# Reshaping a nanobody against an enoyl-CoA hydratase

Our target is an enoyl-CoA hydratase from Enterococcaceae: MKFLNPENRIGKTIEELSEGDSISLTETIEDNQLLLYLGLSNDANPLFIQHDFSQKTEYGRPIVPTILLMGTISSAISKHLPGAGSNIVNFSFNLIKPVYHYETLTYHFEVIQIDKMKDVVTLSVTAENFEDERVLDSVVMVRPPKLVQMIEDSQ

And this is the nanobody we start from: DVQLVESGGGSVQAGGSLRLSCAASGKTRYINAMGWFRQAPGKEREGVAAGGTRNGKTYYADSVKGRFTVSLDNAENTVYLQMNSLKPEDTALYYCAASRISRLSDLDEEDFAYWGQGTQVTVSS

Computed backbone of the complex, before any changes:
């Protein structure tokens, strides 16, 4: 089926979504993203940045802030499912294992509920590391894109 | 940052078999799906078969179900297409493709960011 708004790459409207719609993707948190987070948030928690501090903790070395993992989840929702124009309205997140710098995770997203009366879809999100260990789970409620006026592709 | 190299194309009589392979190199840890598309002369490119590199799911076009089998060797970052009971209608340029995402539903060409050069499959009557 051809998209009506190909230039904007608008995501799926609530009418285009089905329970069981899913994606998977793989991402890594690198140091440049950490530095941007610290600068943006003023969250200079030494657990995230200082080896000397982190060596004395149960983690042994700096860990990735939970918010950056949530940022990866938010970005995937905005890009892929439902896609552009989606708005997260509720975000529940559990970190099961700490994530270290340069660790790579595979994220799995699935639509588990569609509520057309409230114009909200619910996504289940899990991620594992390359040792197949569950690292996080999350439930995200999203308002899918809905444009008041649509522009047809003239090409 | 991902390179795809196909092999195994050629000519075969109807009813015959061919096995295509495609090796991925580069930043392969970010690949979540690999698969095969084909384009016959004068037609639009269409999805043939694909597999998720992590979830084990496979997808087949209706025209090839029961005849073609896609498989993945994740240790070698290689996808295969076993084509049995070939028909003249299967004649096409076959492309290997890879995606950073894996979807549960149909083969969507727009999800695949990396493409090989294609390998010709010709099935004679």
């Amino acid at each position: 089926m051809k998209f009506l708004n190909p230039e904007n790459r608008i995501g799926k409207t609530i009418e285009e979504l089905s329970e069981g719609d899913s994606i998977s993707l793989t991402e890594t948190i690198e140091d440049n993203q950490l530095l941007l987070y610290l600068g943006l948030s003023n969250d200079a928690n030494p657990l995230f940045i200082q080896h000397d501090f982190s060596q004395k903790t149960e983690y042994g070395r700096p860990i990735v802030p939970t918010i950056l993992l949530m940022g990866t989840i938010s970005s995937a929702i905005s890009k892929h499912l439902p896609g552009a124009g989606s708005n997260i309205v509720n975000f529940s997140f559990n970190l099961i294992k700490p994530v270290y710098h340069y660790e790579t995770l595979t994220y799995h997203f699935e639509v588990i509920q569609i509520d057309k009366m409230k114009d909200v879809v619910t996504l289940s999100v899990t991620a594992e590391n390359f040792e197949d260990e569950r690292v996080l789970d999350s439930v995200v409620m999203v308002r899918p894109p809905k444009l008041v006026q649509m522009i047809e592709d003239s090409q | 940052d991902v390179q795809l190299v196909e092999s195994g194309g050629g000519s075969v009589q109807a009813g015959g078999s061919l096995r295509l392979s495609c090796a991925a190199s580069g930043k392969t840890r970010y690949i979540n799906a690999m698969g095969w598309f084909r384009q016959a002369p004068g037609k639009e490119r269409e999805g043939v078969a694909a597999g998720g590199t992590r979830n084990g799911k496979t997808y087949y076009a209706d025209s090839v179900k029961g005849r073609f089998t896609v498989s993945l060797d994740n240790a070698e970052n290689t996808v295969y297409l076993q084509m049995n009971s070939l028909k003249p209608e299967d004649t096409a340029l076959y492309y290997c493709a890879a995606s950073r995402i894996s979807r549960l539903s149909d083969l969507d060409e727009e999800d695949f960011a990396y493409w090989g050069q294609g390998t010709q499959v010709t099935v004679s009557s």

Let's look at the site. It centres on a target strand running from Gly20 to Thr28. In the nanobody's CDR3 loop, Ser102 pairs backbone to backbone with target Ser24, Arg100 forms a salt bridge with target Glu27, and Ile101 rests against target His80. The CDR1 loop covers the strand's far end, while CDR2 reaches target Thr106 and Phe130.

Every structure and binding change here is a computational prediction, not an experimental observation. Numbering runs sequentially along each chain, with no antibody scheme, and residues belong to the nanobody unless I label them as the target's. Each variant is built on, and compared with, the best so far, which I call the working design.

## S102H

With S102H, engagement with the target likely remains steady. Histidine keeps the backbone hydrogen bond that serine makes to target Ser24, and because that bond uses main-chain atoms, the side chain may matter little. Nearby, Asn32 gains contact with target Ser24 and Arg103 gains a hydrogen bond to target His80, to no clear benefit. We keep the starting design.

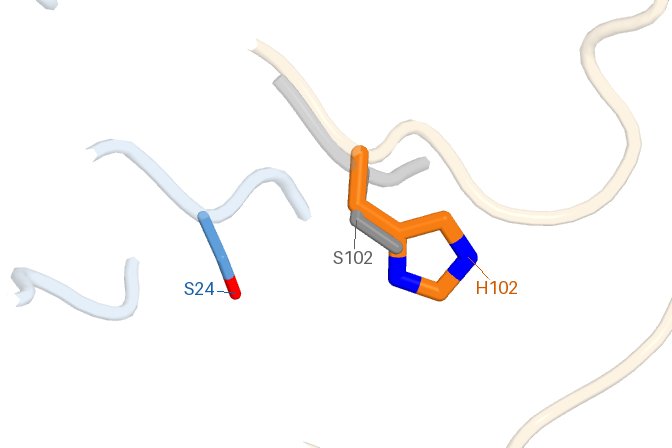
S102H beside target Ser24, with the old side chain in gray, the new one in orange and the target in blue. The close-ups each come from a single predicted structure, whose polar contacts are dashed; a bond that most other predictions lack is treated as absent in the text.

## R103T/L104H

The predicted effect of R103T/L104H on binding is negative. Arg103 lies against target Ile23 and hydrogen-bonds to the backbone of target His80, while Leu104 only grazes target Gly20 and Ser22. Threonine lacks arginine's reach, but the variant cannot be placed reliably, so we cannot tell which substitution is responsible. Neither is kept.

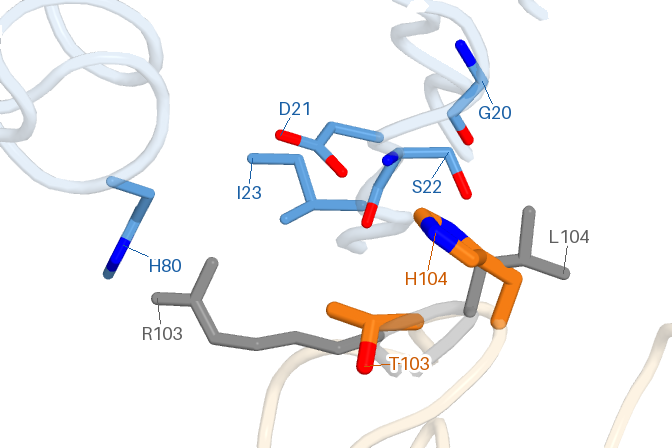
R103T/L104H laid onto the earlier pose, near target Gly20 to Ile23 and His80.

## Y30H/R54S/L104Y

For Y30H/R54S/L104Y, the computed outcome is a large loss of engagement. In the working design, Tyr30 spreads across target Thr26, Glu27 and Thr28, hydrogen-bonding to the last. Arg54 hydrogen-bonds to target Thr106 and leans on target Phe130. Both side chains shrink while position 104 grows, which may spoil the fit, though no dependable structure emerges to confirm it. We set the variant aside.

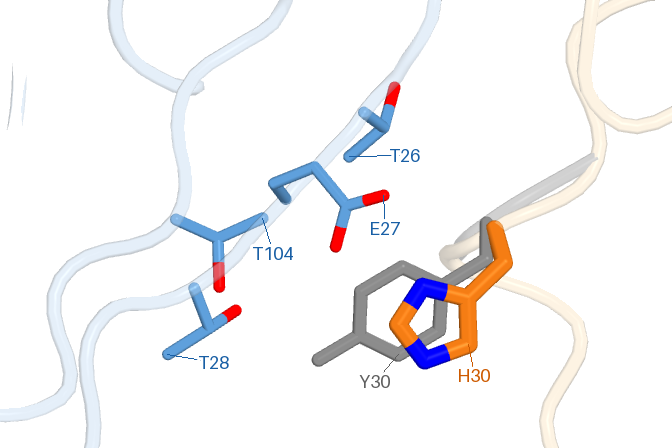
Y30H laid onto the earlier pose, with target Thr26, Glu27, Thr28 and Thr104.

## R54K/R103Y

Modelled with the target, R54K/R103Y is seemingly a much weaker binder, and we drop it. Lysine preserves the charge beside target Thr106 and Phe130 but lacks arginine's flat guanidinium group. Tyrosine puts a rigid ring where a flexible chain reaches target Ile23 and His80. Either could contribute, and the new contacts remain uncertain.

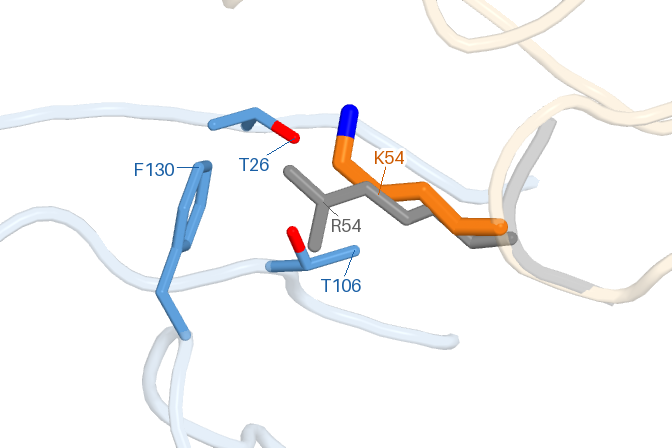
R54K laid onto the earlier pose, with target Thr26, Thr106 and Phe130.

## N32L/R54K/R103F

The N32L/R54K/R103F variant's engagement likely fades sharply. Asn32 touches target Leu25 and hydrogen-bonds to target Thr26, and leucine has no polar side chain to offer. But the same two arginines are replaced as in the previous variant, so we need not blame the leucine. No convincing placement emerges, and the working design stands.

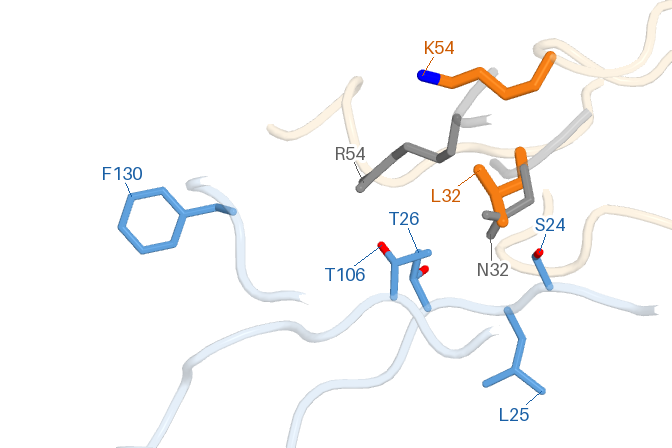
N32L and R54K, with target Ser24 to Thr26, Thr106 and Phe130.

## N32S/R54L/S102L

The effect of N32S/R54L/S102L on binding is predicted to be strongly negative. Serine shortens the reach toward target Thr26, and Leu54 cannot make a side-chain hydrogen bond to target Thr106. Leu102 could in principle still pair with the backbone of target Ser24. With the complex unresolved, we cannot separate these effects, and we keep none of the substitutions.

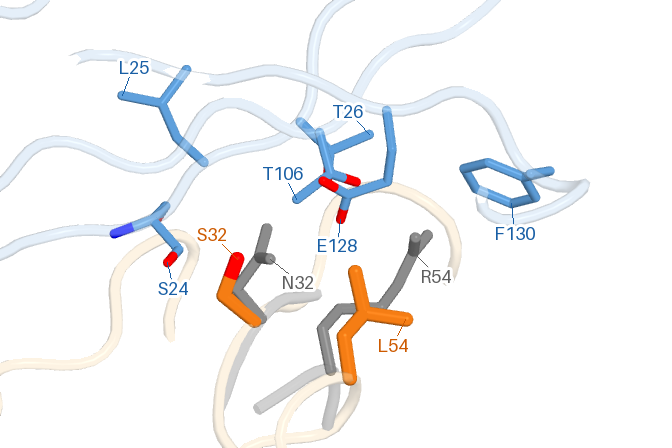
R54L and N32S laid onto the earlier pose, with target Ser24 to Thr26, Thr106 and Phe130.

## R29H/R103V/E110W

R29H/R103V/E110W brings a large loss in predicted engagement. Beforehand, Arg29 rests on target Phe130 and Arg103 on target Ile23, while Glu110 has no lasting partner. Shorter side chains may give up that packing, or the bulky tryptophan may disturb CDR3. The modelled arrangement is too uncertain to say, and we leave the variant behind.

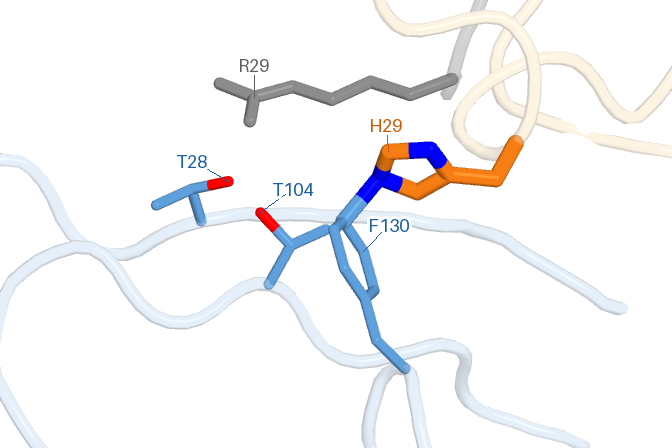
R29H, with target Thr28, Thr104 and Phe130.

## R29Q/Y30S

In the model, R29Q/Y30S looks like a far weaker binder. Both substitutions fall in CDR1, removing the charge beside target Phe130 and the ring that covers target Thr26 to Thr28. Perhaps the loop cannot afford both at once, though we have no trustworthy structure to inspect. Arg29 and Tyr30 stay.

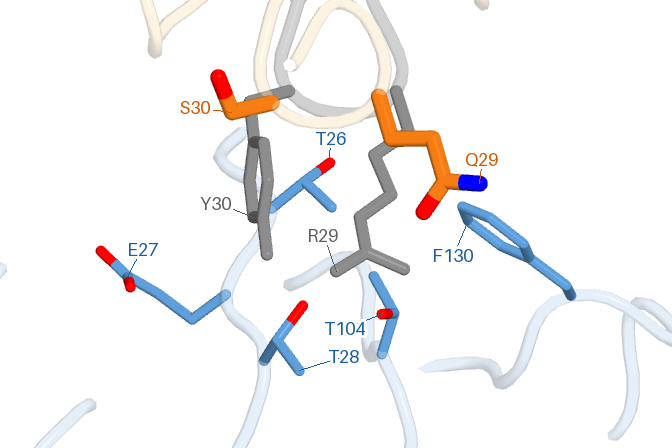
R29Q/Y30S, with target Thr26 to Thr28, Thr104 and Phe130.

## Y30F/N32D

With Y30F/N32D, engagement likely falls steeply. The shapes hardly change, yet the nanobody finds no well-defined position. Phenylalanine removes a hydroxyl from the residue that bonds to target Thr28. Aspartate puts a negative charge by target Leu25 and Thr26, where shedding its water could be costly. These are only possibilities, and we stay with the starting design.

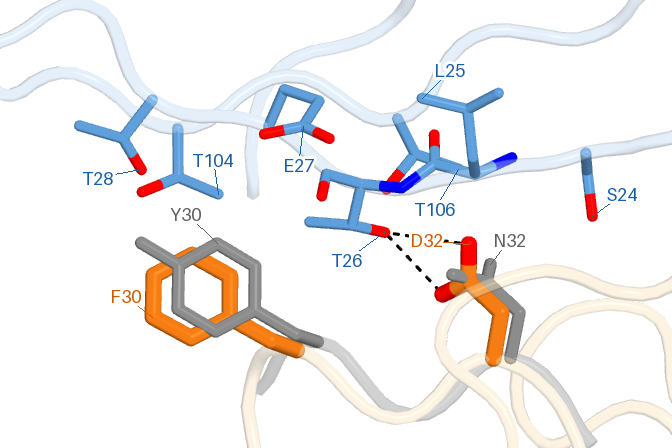
Y30F/N32D, with target Ser24 to Thr28, Thr104 and Thr106.

## L104N

The predicted effect of L104N on binding is positive. Where leucine merely brushes the strand, asparagine hydrogen-bonds to the backbone of target Gly20, sits against target Asp21 and pairs its own backbone with target Ser22. An exposed strand offers polar groups that an amide can satisfy and a hydrocarbon cannot, which plausibly explains the gain, even though Arg54 loses its hydrogen bond to target Thr106. This single substitution gives us a new working design.

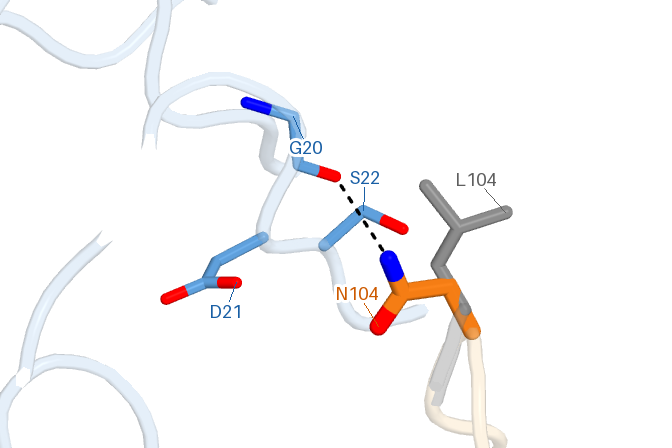
L104N, with target Gly20, Asp21 and Ser22.

## Y30G/S102G/R103D

The computed outcome of Y30G/S102G/R103D is essentially no change in engagement. The nanobody shifts: Gly30 bonds through its backbone to target Thr26, Gly102 keeps the pairing with target Ser24, and Asp103 bonds to that same serine in place of arginine's contacts with target Ile23 and His80. Arg100 also gains backbone pairing with target Thr26, while Asn32 and Asn104 exchange some contacts.

So Tyr30 and Arg103 are replaceable in this setting, perhaps because new bonds along the strand compensate. The working design still carries only L104N.

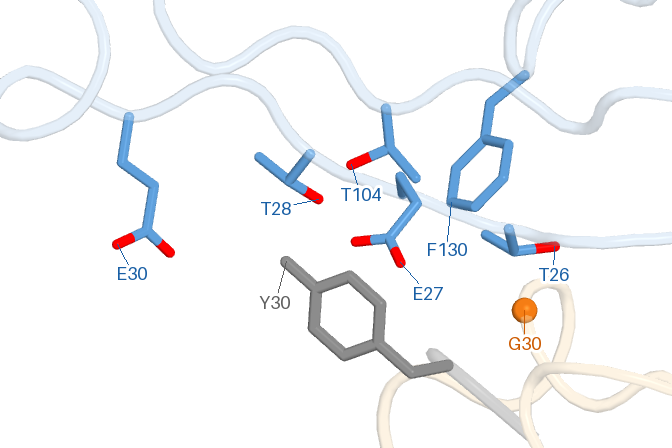
Y30G, with target Thr26 to Thr28, Glu30, Thr104 and Phe130.

## N32L/L107A/D108N

Modelled in the complex, N32L/L107A/D108N is seemingly a stronger binder. Leu32 gives up asparagine's hydrogen bond and nestles among target Ser24, Leu25, Thr26 and Thr106, whose carbon atoms may suit a nonpolar partner. As the nanobody shifts, Tyr30 trades its packing along the strand for a backbone hydrogen bond to target Thr26. Arg100 pairs with that residue's backbone, and Arg54 regains its bond to target Thr106.

Positions 107 and 108 make no persistent contact before or after. That makes Leu32 the tempting explanation, but it is never tested alone, and the others could reshape CDR3. We carry all three forward.

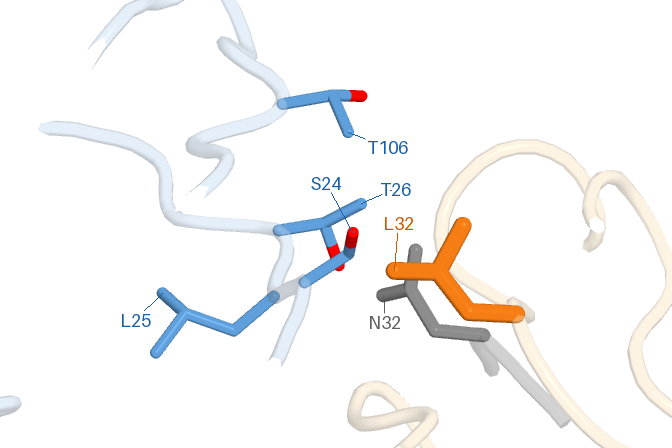
N32L, with target Ser24, Leu25, Thr26 and Thr106.

## R29M/R103Q

The R29M/R103Q variant's engagement likely fades. Met29 still lies against target Phe130, and Gln103 against target Ile23, just as the arginines do, so the contacts do not explain the decline. We retain both arginines.

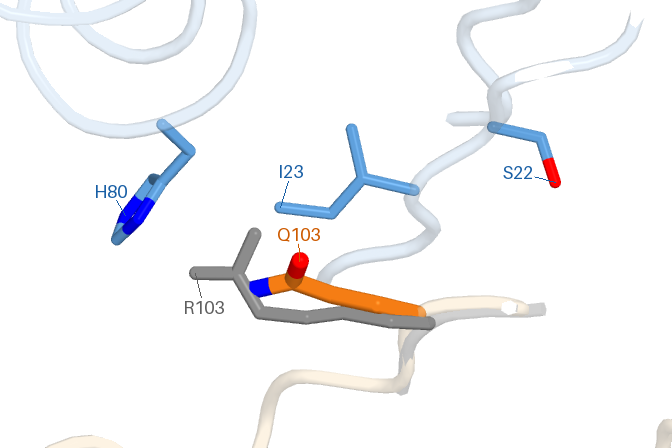
R103Q, with target Ser22, Ile23 and His80.

## S105D/D106G

S105D/D106G has a positive effect on predicted binding. Neither original residue holds the target steadily. Now Asp105 forms a salt bridge with target Lys12, although it also approaches the like charge of target Asp21, and Gly106 lightly touches target Lys2. The attraction may outweigh the repulsion, and glycine may let the loop bend more freely. The pair shares the credit, and both join the working design.

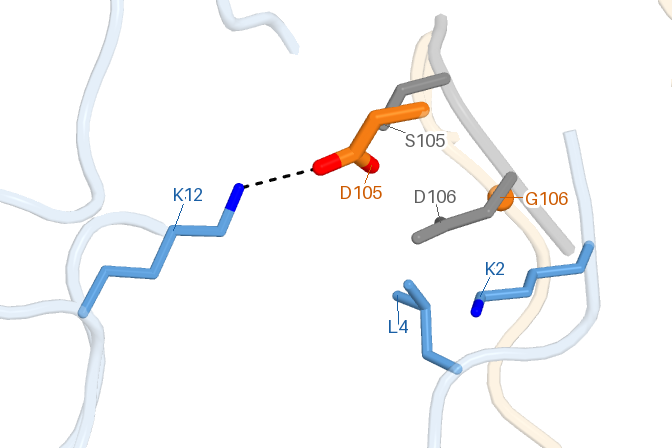
S105D/D106G, with target Lys2, Leu4 and Lys12.

## S102Y/A107Y/E110V

For S102Y/A107Y/E110V, the expected outcome is a loss of engagement. In the current working design, Ala107 pairs with the backbone of target Lys2 and Leu4 and touches target Phe3. Tyr107 keeps the touch but loses the pairing, suggesting that its ring holds the backbones apart.

Meanwhile, Tyr102 preserves the bond to target Ser24, Val110 loses a faint contact with target Pro6, and Tyr30 gains one with target Phe130. Position 107 is my main suspect, though it is not isolated. We keep none of these substitutions.

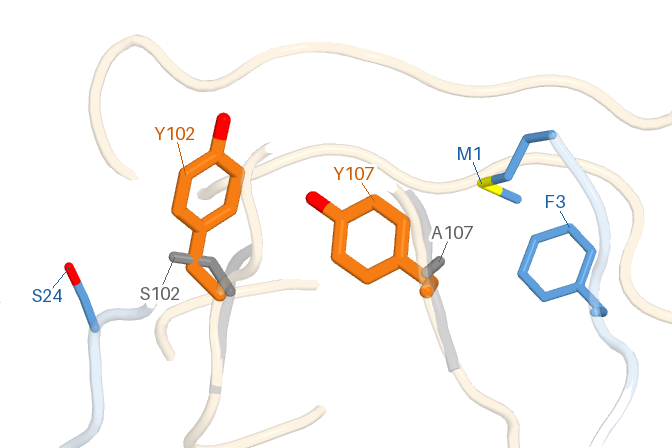
A107Y and S102Y, with target Met1, Phe3 and Ser24.

## N104L/D105E/N108D

As modelled, N104L/D105E/N108D appears to be a far weaker binder. Leu104 loses asparagine's hold on target Gly20 to Ser22, and Glu105, despite keeping the charge, loses the salt bridge to target Lys12. Position 108 swaps packing against target Leu4 for a salt bridge with target Arg9.

The nanobody also shifts, separating Phe37 and Ala50 from target Phe3 and breaking Tyr30's hydrogen bond to target Thr28. The result fits the earlier benefit of Asn104, though all three substitutions may contribute. The working design stays.

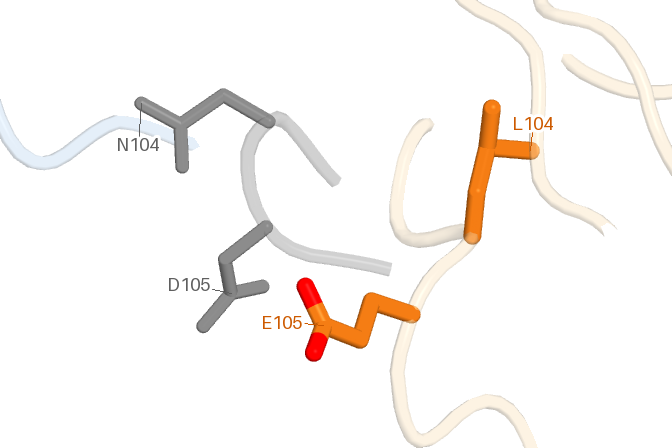
N104L and D105E, with the earlier nanobody laid onto the new pose.

## L104N/N32L/L107A/D108N/S105D/D106G

The best design overall combines these substitutions. It is predicted to bind far better than the start, and its interface is modelled with confidence.

Here is its sequence: DVQLVESGGGSVQAGGSLRLSCAASGKTRYILAMGWFRQAPGKEREGVAAGGTRNGKTYYADSVKGRFTVSLDNAENTVYLQMNSLKPEDTALYYCAASRISRNDGANEEDFAYWGQGTQVTVSS

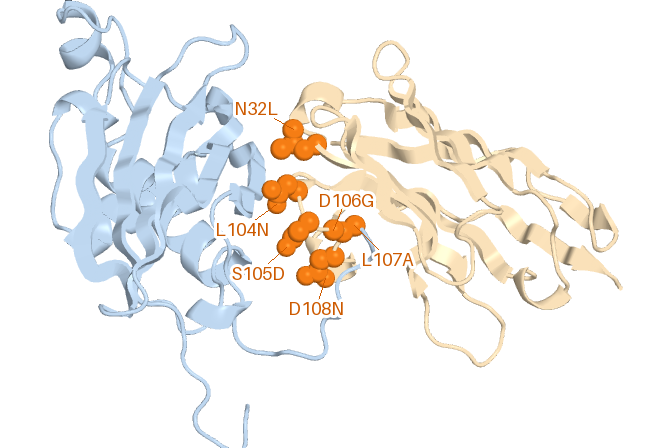
The whole final complex, with the target in pale blue, the nanobody in pale orange and side chains that differ from the start as orange spheres.

So what does this target want? The predictions favor a CDR3 that follows its exposed strand, with positions 100, 102 and 104 pairing with the backbone of target Thr26, Ser24 and Ser22. Position 102 keeps its bond with varied side chains, whereas 104 favors asparagine's small amide over leucine. Arg100 and Ile101, never varied, meet target Glu27 and His80.

Around that core, the favored combination has a nonpolar leucine at 32, a short acid at 105 facing target Lys12, and glycine at 106. A small alanine at 107 lies along the target's N-terminal backbone, with Asn108 against target Leu4, Phe37 and Ala50 against target Phe3, and Lys57 and Tyr59 against target Met1. Arginines remain the preferred choice at 29 and 103, beside target Phe130 and Ile23 respectively, and Tyr30 bonds to target Thr26 and Thr28.

The predictions argue against leucine at 104, bulk at 107, and replacing several contacting side chains across CDR1 and CDR2 together. Most of those warnings come from combined substitutions, so the firmest lesson is the one tested alone: at position 104, offer the target's backbone a hydrogen-bonding partner.